# Tuning a helical minibinder against a Pseudomonadota transmembrane protein

The starting design is an 80-residue, three-helix minibinder set against a transmembrane protein from Pseudomonadota, possibly just one domain of it. The structures and binding effects described here are inferred by computation, not observed in experiments.

Target sequence: MRLLTLLLLSICVWFAGSARAEESSQSREFQLKTAYLFHFAELAQWPSTAPVTICLQGHSVLRAYLPVLEGQKINGNAVHVNLDDAPDIAQCSILFLSDLAGLTPVLAEQARHHHVLLVGDVENFANHGGMVQFTLRDNRLKLVVNLAVVKSADLKLSSKLLRMAEIIE

Starting design: MNEAEKIIAKEEVEELYDEFEKLLEEHAKKSGSPEAEKKELKYKTLMSIKLLKLAFDSGGEVTMEEVKKVIEEELKEFLQ

Structure prediction before any mutation:
């Protein structure tokens, strides 16, 4: 009885440590997504040389992380962040979506017309008009790229990015 | 490099990153302020940015020495 009670207390402390580890893993996921979005400013090529602005549409945990990018530079050029809930897509270089319902045919057409890289972390994003999709496989963040959709927006992605991504067409 | 060497190197990188995160978390706990928590978040994210660049530039095969160098440089900036 007393020995079993001590074992249960030890297990409870261990579970508290495990809960902390899961929380850290979720935080790491969003840190990595933020890091990817920042590097897309270097690894994607737009038809113009305008400064890169990262926009969000809808609610996402990334809203807490993206402010870290303010003042960070790629090749001496600042990357800008726009946290408006409904950004003007014409002012965006990259638009992140956290749901599939927001990826409408109208939005997809506007993204193509304005050369906006559509990025999402929702299932089936790259199959439904999205360009770059984050997915978790084996507890690792992976990229799925719909190269045909990217090309349709007159965008190019570096081979550095593409060789680390799953390519669909 | 063979597959076993690639697996071991990857695990070592993950362990080193976990140690970095724990160090920042301990610093934030010791301070206990909202500013310390924001700084922890910032430097964890900046670390991810720097390590991801190594991965892109190397085609995904990062050395332990490169990772250690990035961590040391980021820690130095964090402590300033």
């Amino acid at each position: 009885m007393r020995l079993l009670t001590l074992l249960l207390l030890s297990i409870c402390v261990w579970f508290a440590g495990s809960a902390r580890a899961e929380e850290s893993s979720q935080s790491r996921e969003f840190q990595l997504k933020t890091a990817y979005l920042f590097h897309f400013a270097e690894l994607a090529q737009w038809p113009s040389t305008a400064p890169v602005t990262i926009c969000l549409q809808g609610h996402s945990v990334l809203r807490a992380y993206l402010p870290v990018l303010e003042g960070q530079k790629i090749n001496g050029n600042a990357v800008h962040v726009n946290l408006d809930d409904a950004p003007d897509i014409a002012q965006c270089s990259i638009l992140f979506l956290s749901d599939l319902a927001g990826l409408t045919p109208v939005l997809a057409e506007q993204a193509r017309h304005h050369h906006v890289l559509l990025v999402g972390d929702v299932e089936n994003f790259a199959n439904h008009g999205g360009m770059v999709q984050f997915t978790l496989r084996d507890n690792r963040l992976k990229l799925v790229v719909n190269l045909a959709v990217v090309k349709s927006a007159d965008l190019k992605l570096s081979s550095k990015l593409l060789r680390m991504a799953e390519i669909i067409e | 490099m063979n597959e076993a060497e690639k697996i071991i190197a990857k695990e070592e990188v993950e362990e080193l990153y976990d140690e970095f995160e724990k160090l920042l978390e301990e610093h934030a706990k010791k301070s206990g302020s909202p500013e310390a928590e924001k700084k922890e978040l910032k430097y964890k994210t900046l670390m991810s940015i720097k390590l991801l660049k190594l991965a892109f530039d190397s085609g995904g095969e990062v050395t332990m020495e490169e990772v250690k160098k990035v961590i040391e440089e980021e820690l130095k900036e964090f402590l300033q």

The binder's first helix makes mostly polar contacts, including salt bridges to target Arg20, Arg28 and Arg140. Its second helix lies along the target's helical surface, with Ile49, Leu52 and Phe56 gathered around target His39. The starting design is the first lead, and mutations are always made in the binder.

## Design 1

Aspartate goes in place of Glu14, which pairs with target Arg140, and tyrosine in place of Leu52, which rests on target Ala35, Tyr36 and His39. The mutations are predicted to compromise affinity severely.

The binder shifts, Asp14 loses the salt bridge, and Tyr52 lies against target Leu32 and Tyr36. Aspartate may be too short and tyrosine a poor fit.

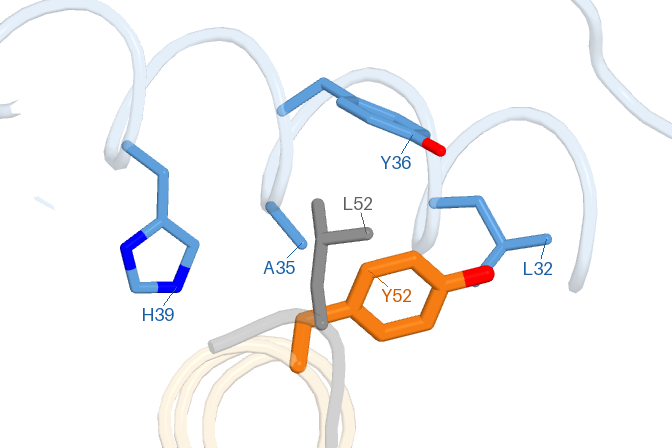
Tyrosine in place of Leu52 near target Leu32, Ala35, Tyr36 and His39, with the old side chain gray, the new one orange and target residues blue. Dashes in these pictures mark polar contacts in a single prediction; the text follows the consensus of the predictions, so the two can differ.

## Design 2

This design has isoleucine in place of Lys53, which touches target His39 and pairs with target Glu42. It also has methionine in place of Phe56, which contacts target Tyr36, His39, Leu43, Lys160, Leu161 and Met164. The modelled result is a large regression from the current lead.

Ile53 meets target Phe38 and His39 but cannot form a salt bridge, while Met56 covers less surface. Either could contribute as the binder moves.

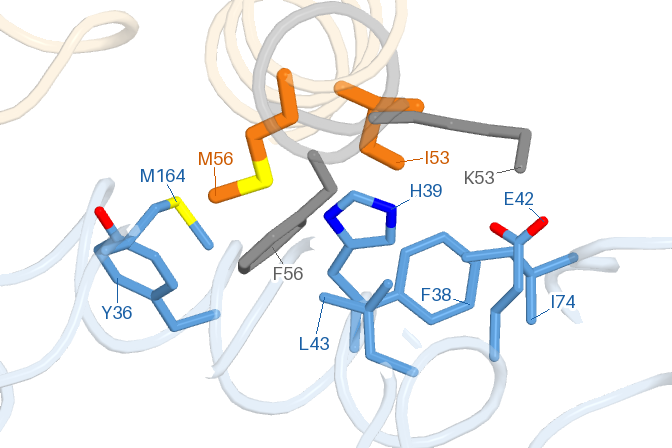
Isoleucine in place of Lys53 and methionine in place of Phe56, near target Tyr36, Phe38, His39 and Glu42.

## Design 3

Lysine stands in place of Glu21, a partner of target Ser24 and Arg28; tryptophan in place of Glu25, a partner of target Arg20; and isoleucine in place of Leu52, beside target Ala35. The computed verdict is a heavy loss.

Ile52 keeps leucine's contacts, but Trp25 finds no steady partner and Lys21 puts a positive charge beside target Arg28. Trading two salt bridges for a repulsion plausibly displaces the binder.

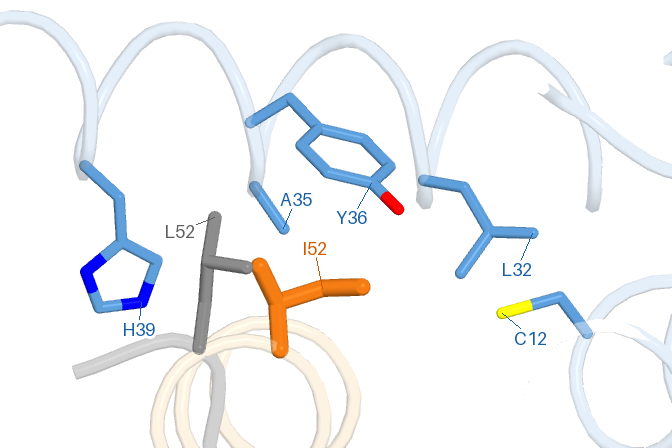
Isoleucine in place of Leu52, near target Ala35, Tyr36 and His39.

## Design 4

Here isoleucine goes in place of Lys10, near target Arg140; valine in place of Thr45, on target Thr34 and Val68; and methionine in place of Phe56, the broad contact around target His39. These mutations are expected to leave affinity about unchanged.

Ile10 only grazes the arginine, Val45 keeps threonine's partners, and Met56 holds target His39, Leu43 and Met164. Methionine appears tolerable, though gains and losses could be cancelling.

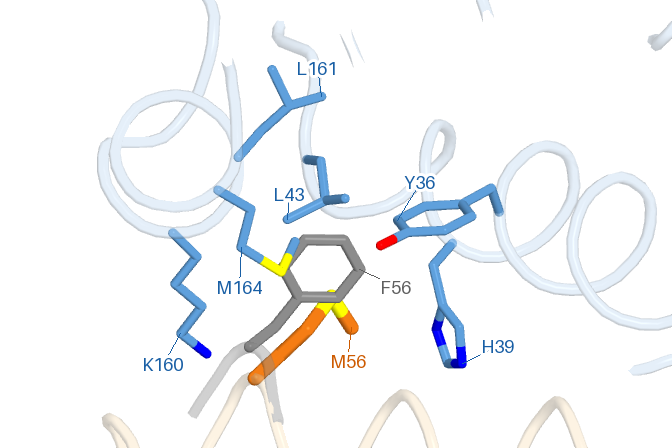
Methionine in place of Phe56, near target His39, Leu43 and Met164.

## Design 5

Lysine in place of Glu25 accompanies aspartate in place of Lys53. The original residues pair with target Arg20 and Glu42, respectively. The prediction is a step back from the current lead.

The binder shifts, Lys25 has no lasting contact, and Asp53 sits near the like-charged target Glu42. Both salt bridges are gone, which probably explains the decline.

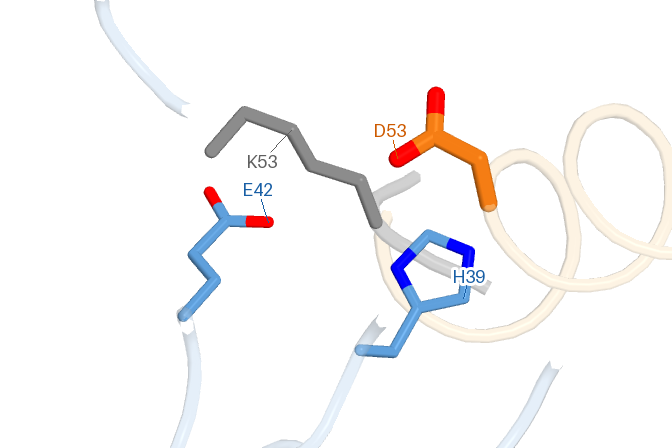
Aspartate in place of Lys53, near target His39 and Glu42.

## Design 6

Proline goes in place of Asp18, which pairs with target Arg28, and leucine in place of Ile49, which touches target Ala35 and Phe38 and makes a backbone hydrogen bond with His39. In the model, the verdict is a large loss.

Leu49 keeps those contacts and adds target Leu69. Pro18 is the likelier cause, since it removes a salt bridge and can distort a helix, and the binder does move.

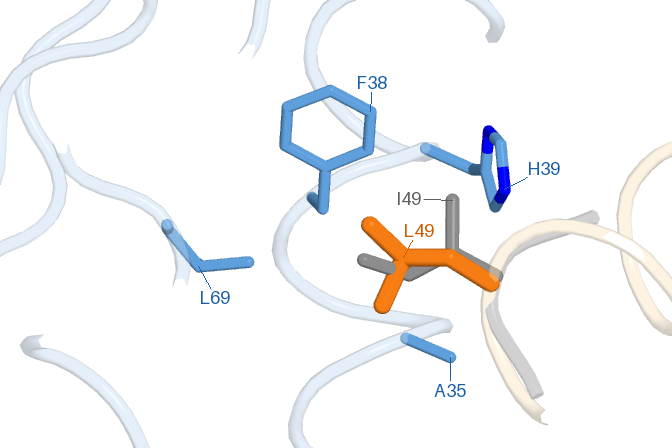
Leucine in place of Ile49, near target Ala35, Phe38, His39 and Leu69.

## Design 7

This design puts alanine in place of Glu40, valine in place of Thr45 and glutamate in place of Lys68. Only Thr45 steadily touches the target, at Thr34 and Val68. The mutations are predicted to boost affinity, and all three pass into the current lead.

Val45 keeps the same partners, Ala40 and Glu68 make no stable contact, and binder Glu21 gains a hydrogen bond to target Gln31. Valine's methyl group may suit this partly nonpolar patch better than threonine's hydroxyl, but its share of the gain is unknown.

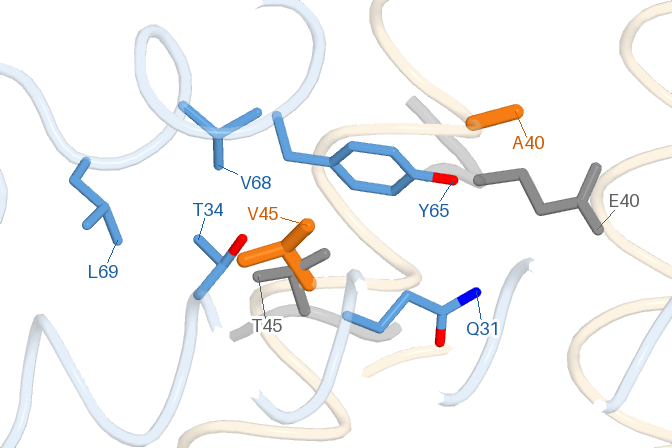
Valine in place of Thr45 and alanine in place of Glu40, with target Thr34, Tyr65 and Val68.

## Design 8

Tyrosine goes in place of Lys10 and serine in place of Glu15, neither steadily in contact in the current lead. Threonine returns in place of Val45, on target Thr34 and Val68. The computed binding falls behind the current lead.

The binder shifts, Tyr10 brushes target Arg140, Ser15 stays free and Thr45 keeps valine's partners. This fits a preference for valine without isolating it.

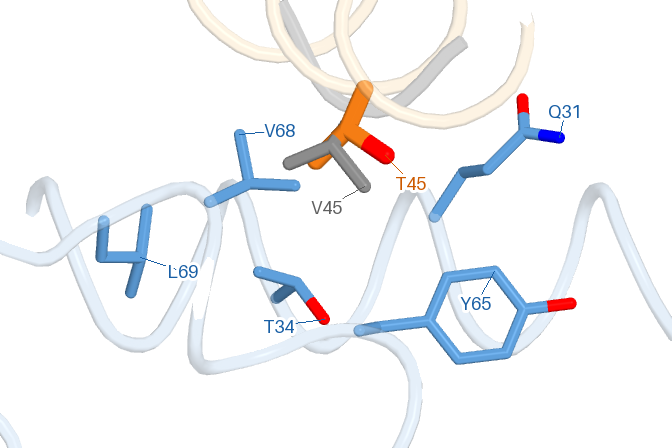
Threonine in place of Val45, near target Thr34 and Val68.

## Design 9

Lysine stands in place of Glu5 and asparagine in place of Glu19, both without regular target partners. The predicted verdict is neutral, so the current lead stays.

Although the binder moves, neither new residue engages the target, which probably explains the tolerance.

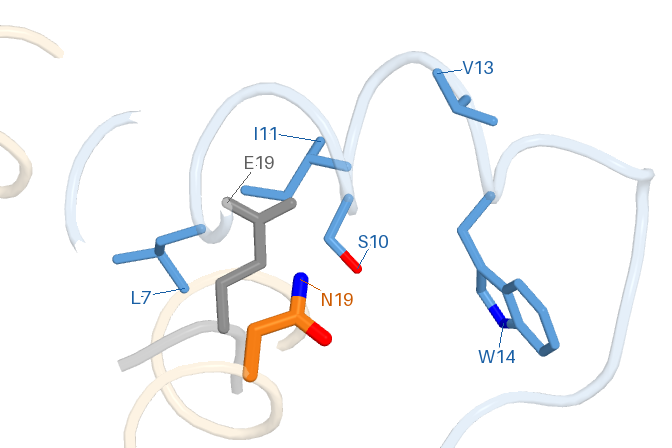
Asparagine in place of Glu19, with target Leu7, Ile11 and Trp14.

## Design 10

Glutamine goes in place of Tyr17, which lies against target Arg28 and hydrogen-bonds to target Gln31. Threonine goes in place of Leu23, which has no steady contact. The mutations raise the modelled affinity, and both join the current lead.

Gln17 both touches and hydrogen-bonds to target Arg28, while Thr23 remains free. A flexible amide that accepts a hydrogen bond may suit arginine better than a ring does.

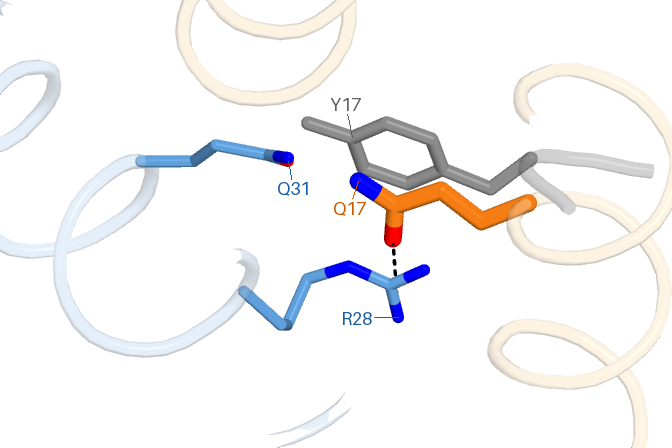
Glutamine in place of Tyr17, near target Arg28 and Gln31.

## Design 11

This design has tyrosine in place of Glu21, which bonds with target Arg28 and Gln31; tryptophan in place of the unengaged Lys22; and glutamate in place of Gly59, which skims target Arg163. It is predicted to be a regression from the current lead.

Tyr21 keeps both neighbours but loses the salt bridge, Trp22 meets target Arg20, and Glu59 still only skims. Extra packing apparently fails to replace the charge pair and a lost hydrogen bond from binder Ser48 to target Gln31.

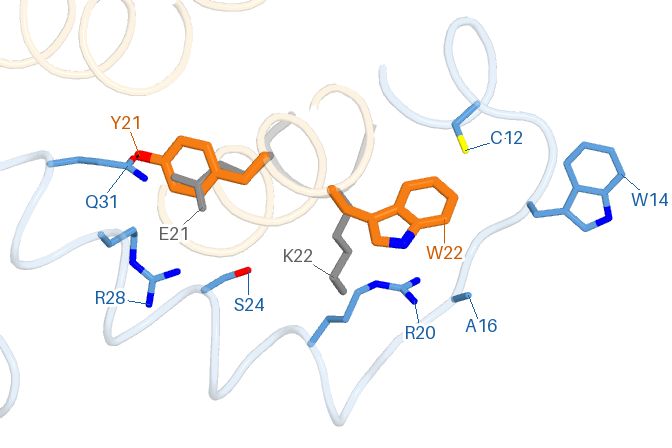
Tyrosine in place of Glu21 and tryptophan in place of Lys22, near target Arg20, Arg28 and Gln31.

## Design 12

Tyrosine goes in place of Gln17, leucine in place of Glu21 and threonine in place of Ser48. Together the old residues bond with target Arg28 and Gln31. The computed verdict is a steep loss.

The binder shifts. Tyr17 hydrogen-bonds to target Gln31 instead of Arg28, Leu21 loses contact, and Thr48 moves to target Leu32 and Ala35. Dismantling this polar network is the probable cost.

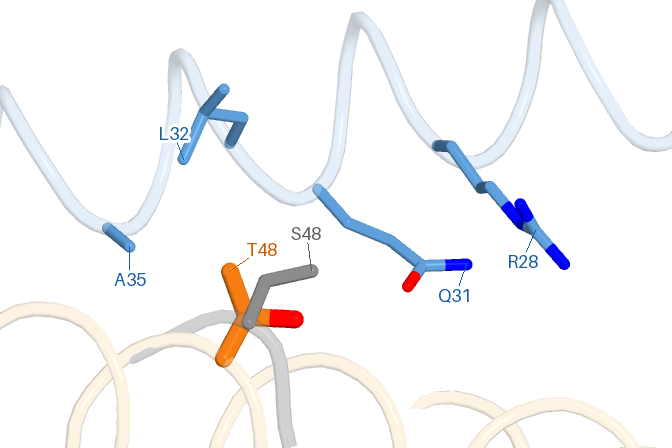
Threonine in place of Ser48, near target Gln31, Leu32 and Ala35.

## Design 13

Tyrosine in place of Gln17 and leucine in place of Glu21, both partners of target Arg28, now come with methionine in place of Phe56, beside target His39. The mutations are expected to compromise affinity.

The binder moves, Tyr17 bonds to target Gln31, Leu21 hardly reaches it, and Met56 covers less than phenylalanine. The decline is milder than in design 12, hinting that Thr48 adds harm there.

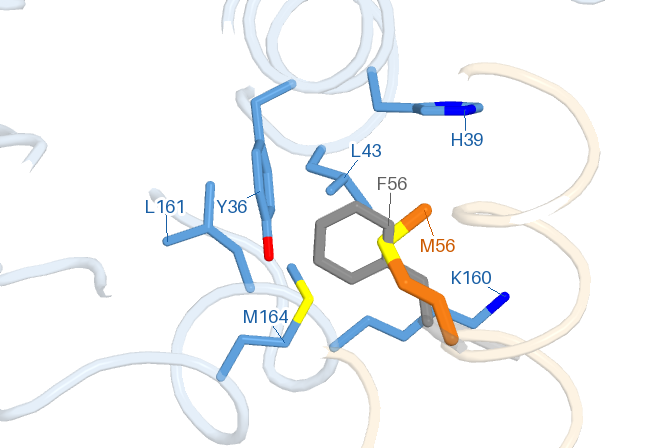
Methionine in place of Phe56, near target Tyr36, His39, Leu43 and Met164.

## Design 14

Phenylalanine goes in place of Leu52 and alanine in place of Phe56, both resting on target Tyr36 and His39. Glutamine goes in place of binder Glu72, outside the interface. The model puts this design far behind the current lead.

In a shifted pose, Phe52 leaves target Ala35 and reaches Met164, while Ala56 and binder Gln72 make no steady contact. The relocated ring seemingly cannot cover the patch that alanine vacates.

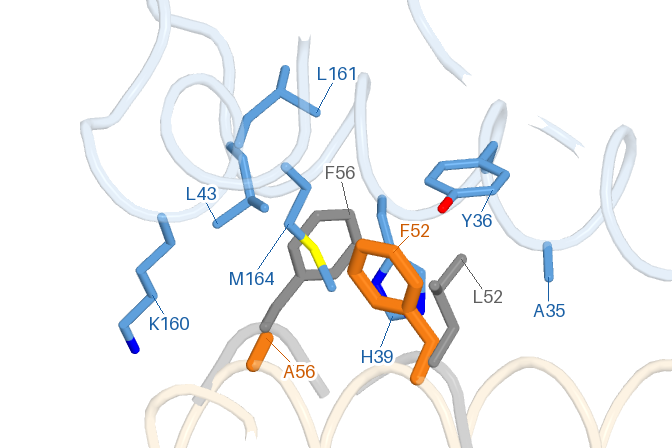
Phenylalanine in place of Leu52 and alanine in place of Phe56, near target Ala35, Tyr36, His39 and Met164.

## Design 15

Alanine stands in place of Lys10, now against target Arg140, and tyrosine in place of Gln17, bonded to target Arg28. The predicted verdict is a loss.

Ala10 scarcely meets the target, and Tyr17 again bonds to target Gln31 as the binder shifts. Removing a like charge might be expected to help, so suspicion falls on tyrosine.

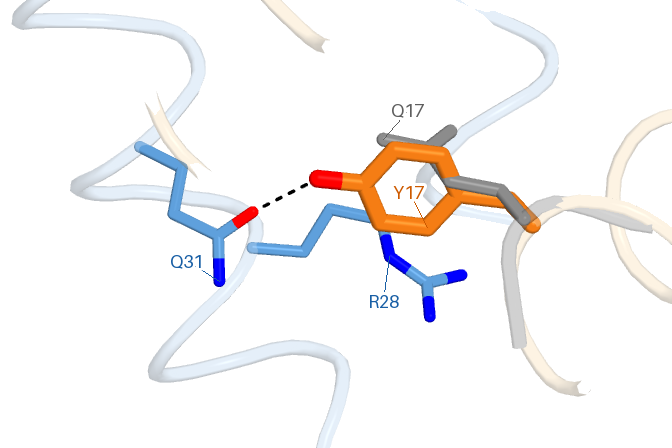
Tyrosine in place of Gln17 near target Arg28 and Gln31, with the old binder laid onto the new pose.

## Design 16

Glutamate goes in place of Lys29, which has no steady partner, and methionine in place of Phe56, on the target patch from Tyr36 to Met164. The mutations are predicted to spare affinity, and the current lead stays.

Glu29 remains free, while Met56 gives up target Tyr36 and Leu161 but keeps His39, Leu43 and Met164. That seems sufficient, pointing to Ile53 as the main problem in design 2.

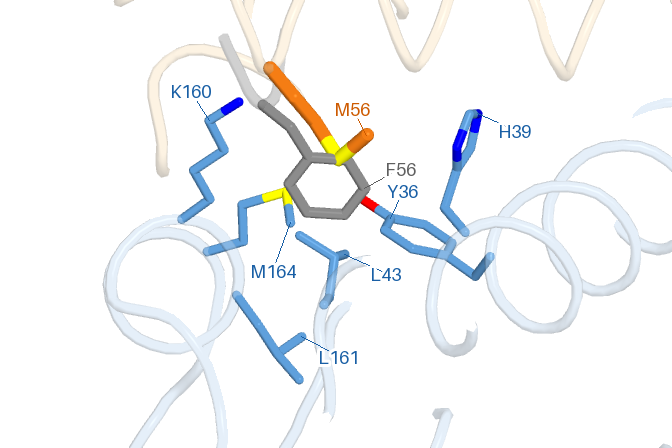
Methionine in place of Phe56, near target Tyr36, His39, Leu43, Leu161 and Met164.

## Design 17

This design combines serine in place of Glu14, which grazes target Arg28; tyrosine in place of Gln17, bonded to that arginine; and methionine in place of Phe56, beside target His39. The modelled result is a regression from the current lead.

The binder shifts, Ser14 stays marginal, and Met56 keeps its three usual partners. Tyr17 again forfeits the hydrogen bond to target Arg28, the likeliest cause.

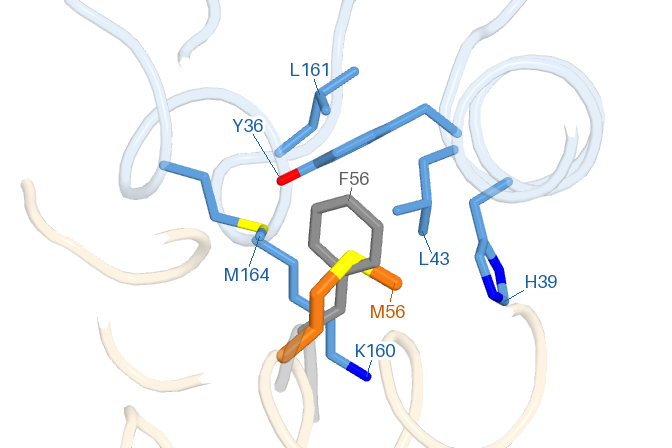
Methionine in place of Phe56, near target His39, Leu43 and Met164.

## What this target wants from a binder

Design 10 is the best overall, with a confidently modelled interface and better predicted binding than the start. It carries Gln17, Thr23, Ala40, Val45 and Glu68.

Final design: MNEAEKIIAKEEVEELQDEFEKTLEEHAKKSGSPEAEKKALKYKVLMSIKLLKLAFDSGGEVTMEEVEKVIEEELKEFLQ

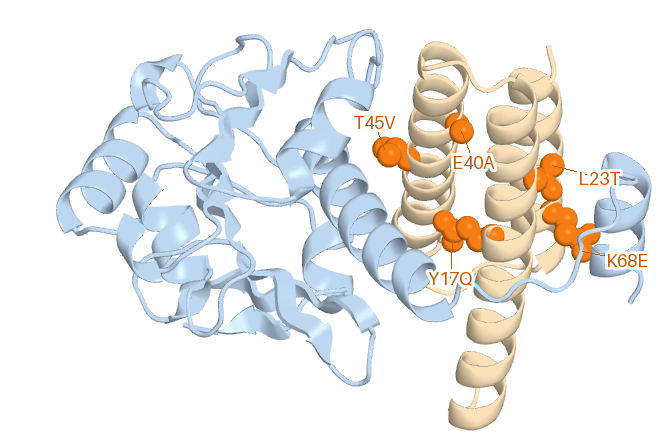
The final complex, with the target pale blue, the binder pale orange and side chains that differ from the start as orange spheres.

On the binder's first helix, the predictions favor polar and acidic partners for the target's arginines: Gln17, Asp18 and Glu21 for Arg28, and Glu25 for Arg20. Every design that returns tyrosine to position 17 falls behind, as does every one that replaces these acids.

On the second helix, they favor valine at 45 and a small serine at 48, which bonds to target Gln31. Around target His39, they favor nonpolar Ile49 and Leu52 and a large hydrophobic residue at 56, either phenylalanine or methionine. Lysine at 53 complements target Glu42.

Because mutations always come in groups, individual assignments remain inferences. Taken together, the predictions argue against breaking these salt bridges, placing proline within the first helix, putting a ring at 52 or shrinking 56 to alanine.